# Reading a minibinder's interface with the ATP synthase epsilon chain

A phenylalanine presents its aromatic ring from a strand of the bacterial ATP synthase epsilon chain, our target. Around it lie leucines, a proline-bearing loop and several polar side chains. An 83-residue minibinder meets this surface with its second and third helices.

Target sequence: MADTFTLRVCTPKGIFLEQEVSEVTIPSELGEIGILPGHTSYTGLLGVGVLQYVEATGKSAKRLVVAGGFISHQNNSLLILTDVADSSETVDRDGYAGERKELQKYIETERTDTLDWQRAKASLQRVEAIDELISN

Starting binder: REELKELVEELLEEMRKAFEELRESGNFTKEELEELARQFIRRFADLFLERLDDDEDIEEAWDLFKDALAKEVREAQEKLRAQ

Computed backbone of the complex, before any changes:
């Protein structure tokens, strides 16, 4: 019986991460979803937030920020397609702090029914997830 | 060899037809929707990973696929709720 499965996270720049894992928790658009070894096939839309995983050889959760895309699991192989993937080791901490402040101001002062506002809201969600990643 | 963008555009045409057929069935299930989406996600990933070091097409092909599949999935989800 399998006690691990493969996690592969891809961005437009290529494979961000590929590892054997024992557990993954994924922020889908419909809520958080946990995948364990032997999990049945699943497909969904990836939300914006923190993806957590436990390496096959480790005990503690590791974390990535992901920002929209797709979730595809089958045959003990989990594929995450995401526009953005960041870990605490890859994130530009100074850049995100400035971006967060500007986005918060824009969202609070502009019309909520435009595509630009919707894009800014999504960007803020991503930046807030990064804040959570690096503050913990 | 064909460029990634051309291969993705061919995949998108197949995808549009497959999702149209699904929606026109009038009684498809959530499981059928998910299986169809999973098939195209996996096919795109195969094409994409095979061509990773290609030039300026990569980000455009990614955006084209992502936008098209998200649209098809959301339209099918709306139709499923109406059934």
């Amino acid at each position: 019986m399998a006690d691990t499965f493969t996690l592969r996270v891809c961005t437009p720049k290529g494979i961000f991460l590929e590892q054997e894992v024992s557990e993954v928790t994924i922020p889908s658009e419909l809520g958080e979803i946990g995948i364990l070894p032997g999990h049945t096939s699943y497909t969904g839309l990836l939300g914006v937030g923190v993806l957590q995983y436990v390496e096959a050889t480790g005990k503690s959760a590791k974390r990535l920020v992901v920002a929209g895309g797709f979730i595809s699991h089958q045959n003990n192989s989990l594929l995450i397609l995401t526009d953005v993937a960041d870990s605490s080791e890859t994130v530009d901490r100074d850049g995100y702090a400035g971006e967060r402040k500007e986005l918060q101001k824009y969202i609070e002062t502009e019309r909520t029914d435009t595509l630009d506002w919707q894009r800014a809201k999504a960007s803020l969600q991503r930046v807030e997830a990064i804040d959570e990643l690096i503050s913990n | 060899r064909e460029e990634l963008k051309e291969l993705v555009e061919e995949l998108l045409e197949e995808m549009r037809k497959a999702f149209e057929e699904l929606r026109e069935s009038g009684n498809f299930t959530k499981e059928e929707l998910e299986e169809l989406a999973r098939q195209f996600i996996r096919r795109f990933a195969d094409l994409f990973l095979e061509r990773l070091d290609d030039d300026e097409d990569i980000e455009e092909a990614w955006d084209l696929f992502k936008d098209a599949l998200a649209k098809e999935v959301r339209e099918a989800q709306e139709k499923l709720r109406a059934q």

None of these binders has been made or assayed, so every structure and outcome is computed. Each mutant carries one or more swaps in the binder and is compared with the baseline, the best design so far.

## 1. Positions 42, 48 and 74

Swapping R to Y at position 42, F to L at 48 and R to N at 74 lowers predicted affinity. In the baseline, helix 2 uses R42 to hydrogen-bond with target S72 and S77, and F48 to touch target P12. On helix 3, R74 forms a salt bridge with target E29. The mutant has no reliable modelled position, so the responsible swap is unclear.

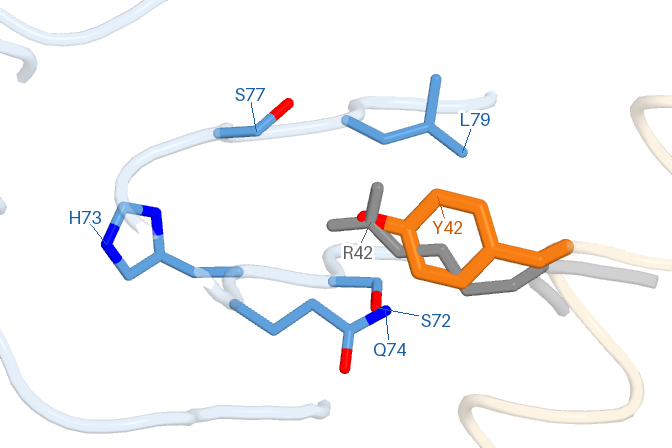
R to Y at position 42, with the old side chain gray, the new one orange, and target residues including S72, Q74 and S77 blue. Only one of the repeated predictions is pictured each time, with dashes for its possible hydrogen bonds; the text counts only contacts that most of the models share.

## 2. Position 74

With R to N at position 74 alone, predicted affinity is essentially unchanged. The short, neutral asparagine gives up both the bridge to target E29 and the contact with target L45. These seem dispensable, which shifts suspicion for mutant 1 toward its other swaps.

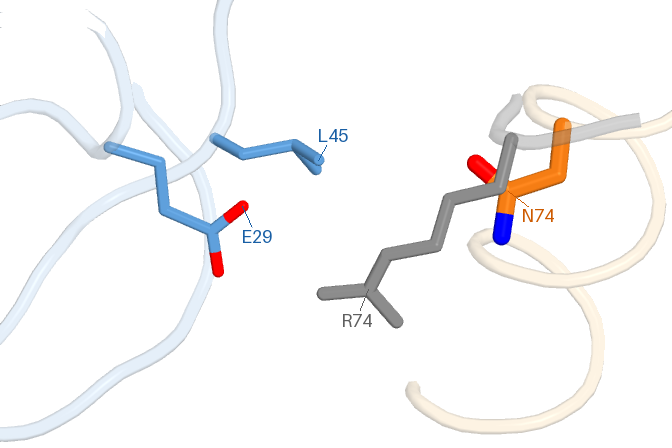
R to N at position 74, near target E29 and L45.

## 3. Positions 34 and 42

E to L at position 34 and R to K at 42 leave predicted affinity about level. The binder shifts, and K42 hydrogen-bonds to target Q74 in place of S72 and S77. Binder D46 also reaches that glutamine, while F48 trades target P12 for C10. Gains and losses may cancel.

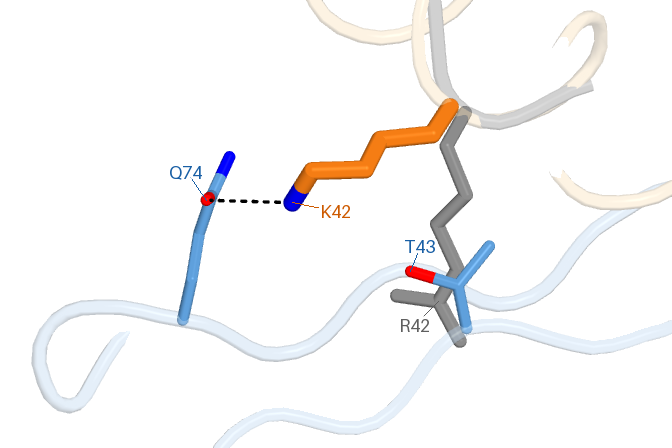
R to K at position 42, with the old binder laid onto the new pose, near target T43 and Q74.

## 4. Positions 62 and 69

Predicted affinity is lower with W to G at position 62 and L to M at 69. On helix 3, W62 rests against target C10, T11, P12, L81 and T82 and hydrogen-bonds to D83, while binder L69 touches the target phenylalanine, F70. The mutant cannot be placed with confidence. Glycine removes a broad contact surface and favors helices poorly, making it the likelier cause.

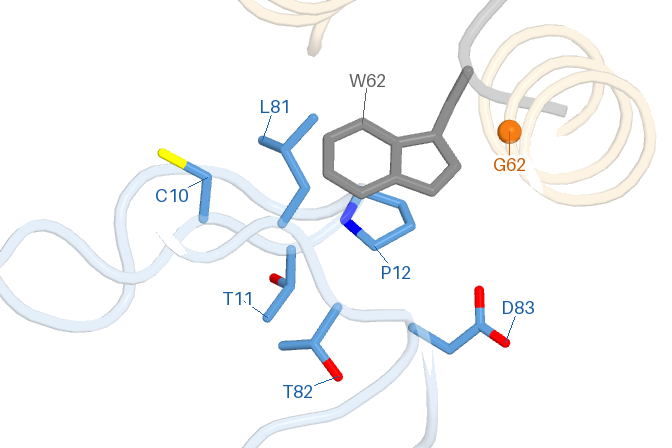
W to G at position 62, among target C10, P12, L81 and D83.

## 5. Positions 34 and 62

E to H at position 34 with W to T at 62 gives lower predicted affinity. Again no dependable arrangement emerges. Binder E34 only grazed target T43, so the more plausible problem is that threonine is too small to replace tryptophan's double ring.

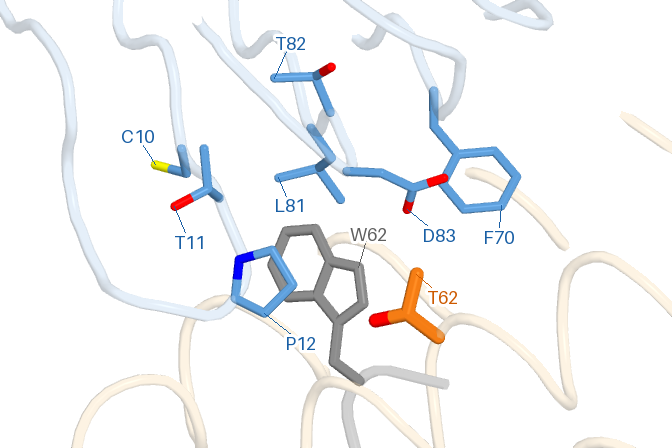
W to T at position 62, near target P12, F70, L81 and D83.

## 6. Positions 45 and 58

A to Y at position 45 and I to L at 58 make predicted affinity much higher. On helix 2, alanine scarcely reached target L79, whereas tyrosine lies against both L79 and C10. Either residue at 58 merely brushes target P12. Elsewhere, binder E34, F48 and A70 gain contacts with target T43, G14 and F70, respectively. The tyrosine probably covers nonpolar surface left bare before, though the swaps are not separated. This mutant becomes the baseline.

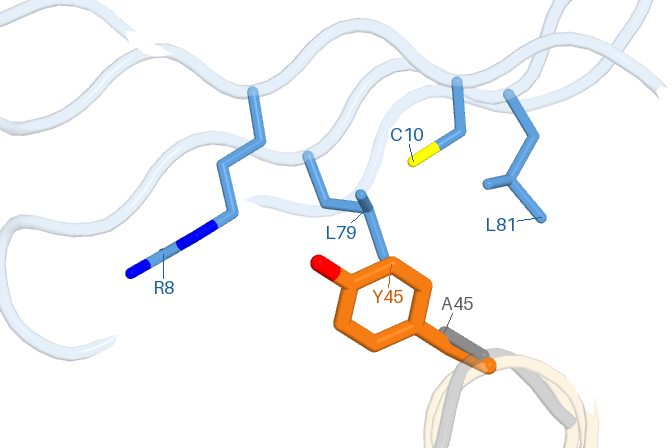
A to Y at position 45, facing target R8, C10, L79 and L81.

## 7. Positions 38, 69 and 70

Predicted affinity holds steady after R to T at position 38, L to M at 69 and A to K at 70. Threonine keeps arginine's hydrogen bond to target T43, and the binder's M69 and K70 both still touch target F70. Preserving these contacts apparently suffices.

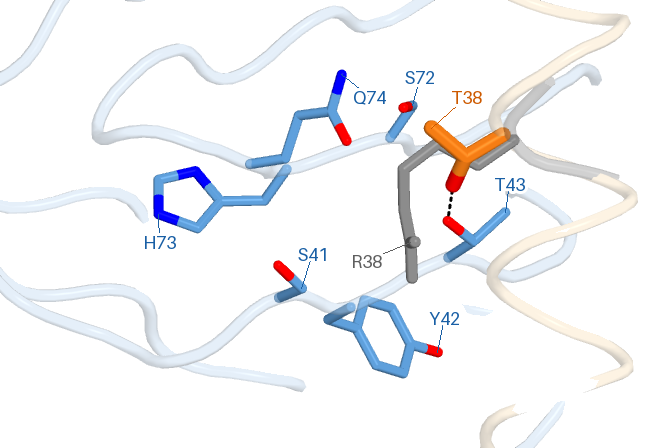
R to T at position 38, beside target T43, S72 and Q74.

## 8. Positions 45 and 48

The pair Y to H at position 45 and F to M at 48 has lower predicted affinity. Histidine gains a hydrogen bond to target R8 but loses C10, and methionine keeps target P12 but loses G14. The new polar contact seems poor compensation for two large rings.

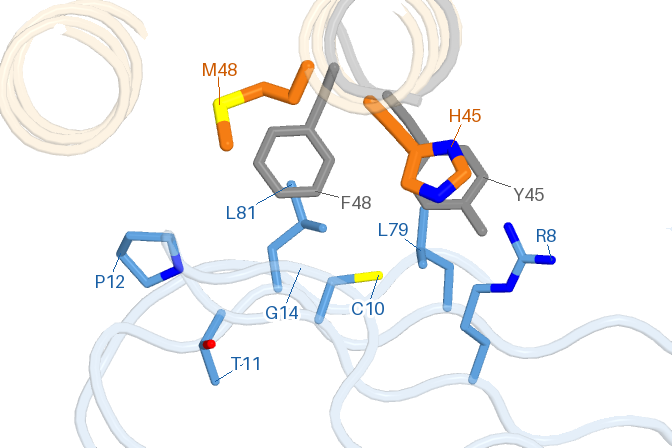
Y to H at position 45 and F to M at 48, near target R8, C10, P12, G14 and L79.

## 9. Positions 38, 62 and 73

R to L at position 38, W to I at 62 and V to N at 73 yield much lower predicted affinity. The binder's placement is uncertain, and each swap could contribute. Leucine's side chain cannot hydrogen-bond to target T43, isoleucine lacks tryptophan's breadth, and asparagine is polar where valine met target L45.

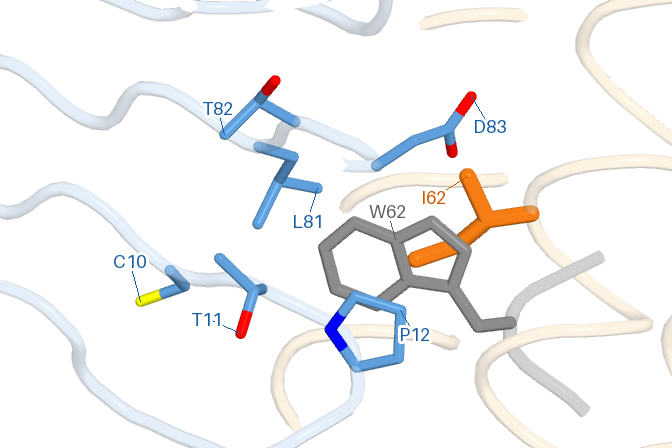
W to I at position 62, among target C10, P12, L81 and D83.

## 10. Positions 48, 62 and 74

Predicted affinity is much lower for F to L at position 48, W to Y at 62 and R to H at 74. No trustworthy complex results. Both residues that lay against target P12 become smaller, and keeping a ring at 62 does not rescue this combination.

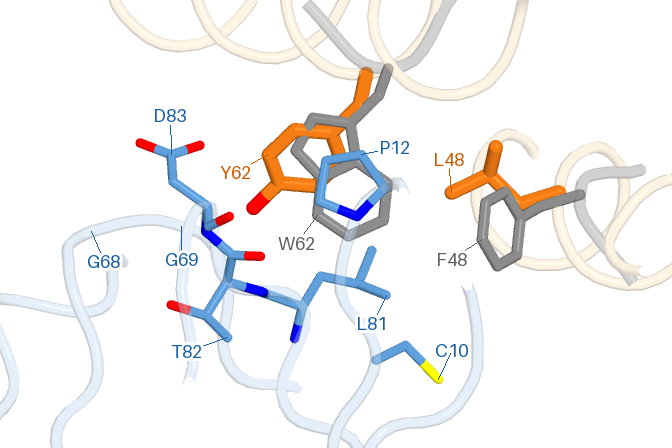
W to Y at position 62 and F to L at 48, near target C10, P12, L81 and D83.

## 11. Positions 45, 47 and 78

With Y to A at position 45, L to I at 47 and E to A at 78, predicted affinity is lower. Alanine at 45 loses target C10 and hardly reaches L79, and binder F48 loses target G14. Positions 47 and 78 make no lasting target contact before or after, which strengthens the case for the tyrosine.

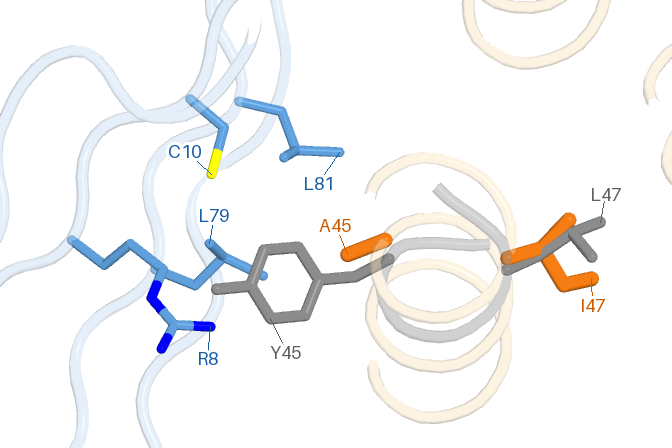
Y to A at position 45 and L to I at 47, with target R8, C10, L79 and L81.

## 12. Position 38

R to Q at position 38 gives higher predicted affinity. Glutamine retains the hydrogen bond to target T43 and the contact with Q74, and adds hydrogen bonds to target S72 and the backbone of H73. Its amide both donates and accepts hydrogen bonds, which likely suits this polar patch better than arginine, a donor only. This single swap is carried into the baseline.

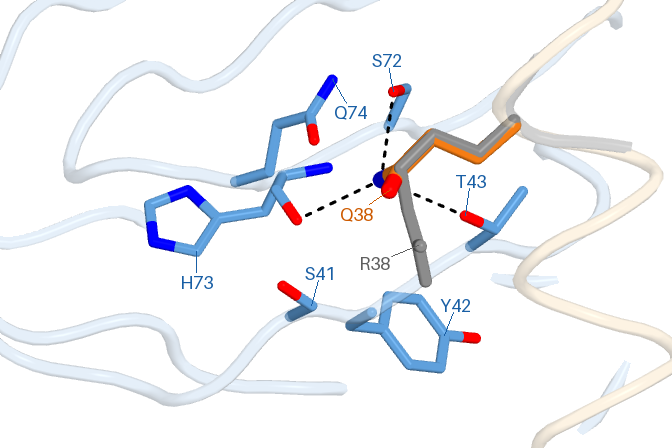
R to Q at position 38, beside target T43, S72, H73 and Q74.

## 13. Positions 34, 38 and 74

E to D at position 34, Q to S at 38 and R to H at 74 bring predicted affinity lower. Serine keeps a hydrogen bond to target S72 but loses those to T43 and H73. Binder D34 preserves its contacts, while H74 drops the bridge to target E29. That bridge was expendable earlier, so serine's short reach is the better guess.

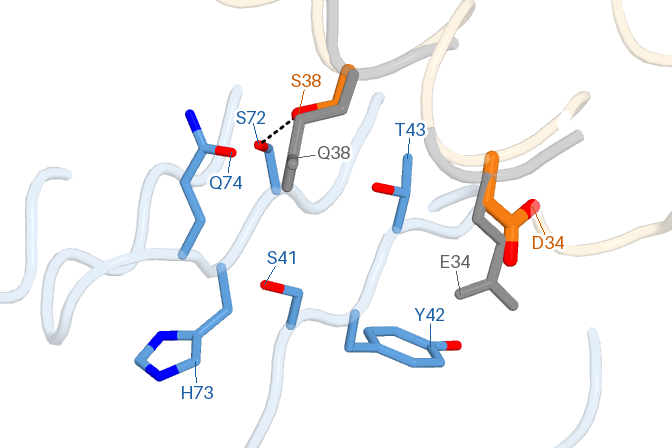
Q to S at position 38 and E to D at 34, near target T43, S72, H73 and Q74.

## 14. Positions 38, 48 and 65

After Q to I at position 38, F to M at 48 and F to W at 65, predicted affinity is much lower. The modelled position is too uncertain to read. Isoleucine cannot supply glutamine's hydrogen bonds, methionine removes a ring from beside target P12, and tryptophan may crowd target F70.

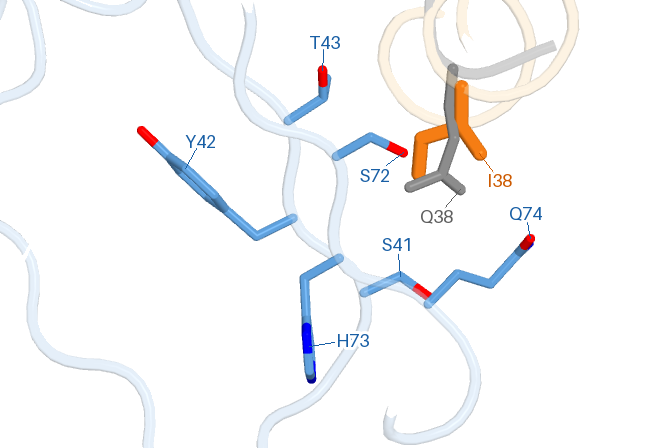
Q to I at position 38, beside target T43, S72, H73 and Q74.

## 15. Positions 2, 42 and 48

Predicted affinity is higher with E to K at position 2, R to L at 42 and F to W at 48. Position 2, in a loop, has no regular target contact, and 42 only skims the target before and after. Tryptophan keeps target C10 and G14 and exchanges T11 and P12 for I15. Binder F44 gains target L81, while Y45 loses target C10. The larger ring may fit this nonpolar stretch better, but its share is unresolved. All three swaps enter the baseline.

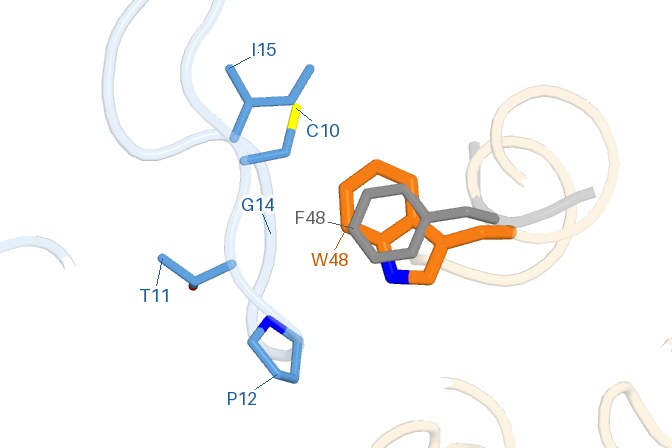
F to W at position 48, along target C10, P12, G14 and I15.

## 16. Positions 34, 38 and 49

Combining E to D at position 34, Q to M at 38 and L to I at 49 lowers predicted affinity. Binder D34 keeps its contacts, and I49 meets target I15 more fully. Methionine still touches target T43 and Q74 but forms none of glutamine's hydrogen bonds, suggesting that similar size is not enough.

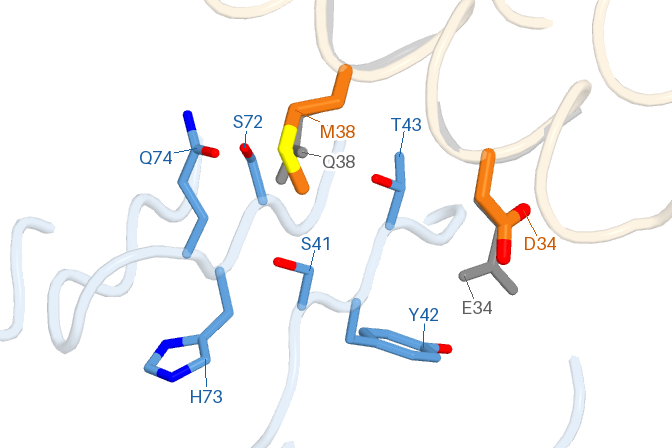
Q to M at position 38 and E to D at 34, near target T43, S72, H73 and Q74.

## 17. Position 70

A to L at position 70 makes no appreciable difference to predicted affinity. Leucine keeps target F70 and adds L45, but binder R74 loses that same L45 contact. The extra bulk seems mostly to redistribute packing, and the baseline stays.

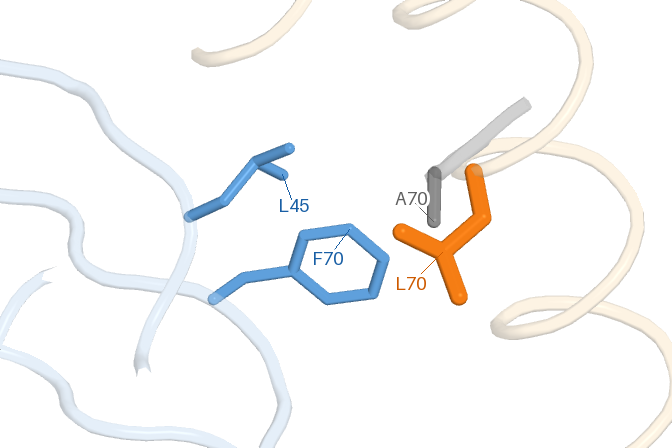
A to L at position 70, beside target L45 and F70.

## 18. Positions 45, 59 and 62

Y to D at position 45, E to L at 59 and W to H at 62 leave predicted affinity much lower. Aspartate gains a salt bridge with target R8, and leucine touches target P12 as glutamate did. Histidine retains only P12 from tryptophan's wide footprint, and binder F65 loses target F70. The lost aromatic packing probably outweighs the new charge pair.

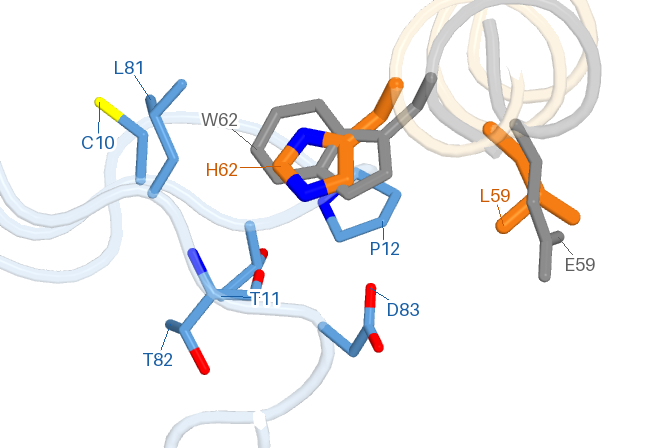
W to H at position 62 and E to L at 59, near target C10, P12, L81 and D83.

## What this target wants

Mutant 15 is the best design overall, with a confidently modelled interface and much higher predicted affinity than the start. It carries K2, Q38, L42, Y45, W48 and L58.

Final binder: RKELKELVEELLEEMRKAFEELRESGNFTKEELEELAQQFILRFYDLWLERLDDDEDLEEAWDLFKDALAKEVREAQEKLRAQ

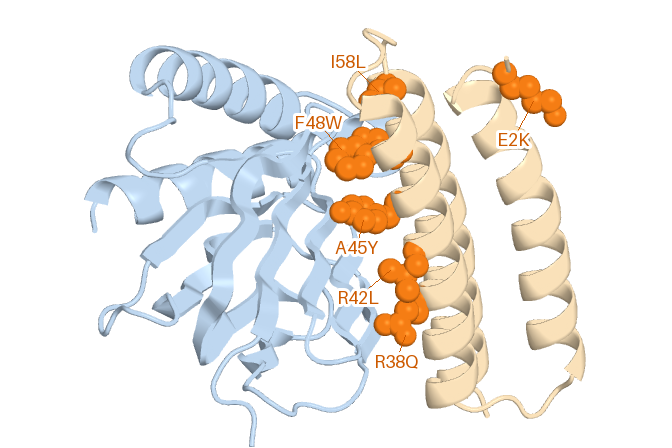
The final complex, with the target pale blue, the binder pale orange and side chains that differ from the start as orange spheres.

The predictions favor large aromatic side chains over the target surface formed by C10, P12, G14, I15, L79 and L81. Binder W62 appears central, since every mutant replacing it has lower predicted affinity, although none changes it alone. Tyrosine at 45 and tryptophan or phenylalanine at 48 complete this cover.

At binder position 38 they favor glutamine, whose amide links target T43, S72 and H73. It is the one gain traced to a single swap. Binder I41, F65, K66 and L69 surround target F70, and V73 meets target L45, though their individual importance is untested. Positions 70 and 74 tolerate some change.

The predictions argue against shrinking the rings at 45, 48 and 62, putting a nonpolar residue at 38, or giving up packing for a polar contact with target R8.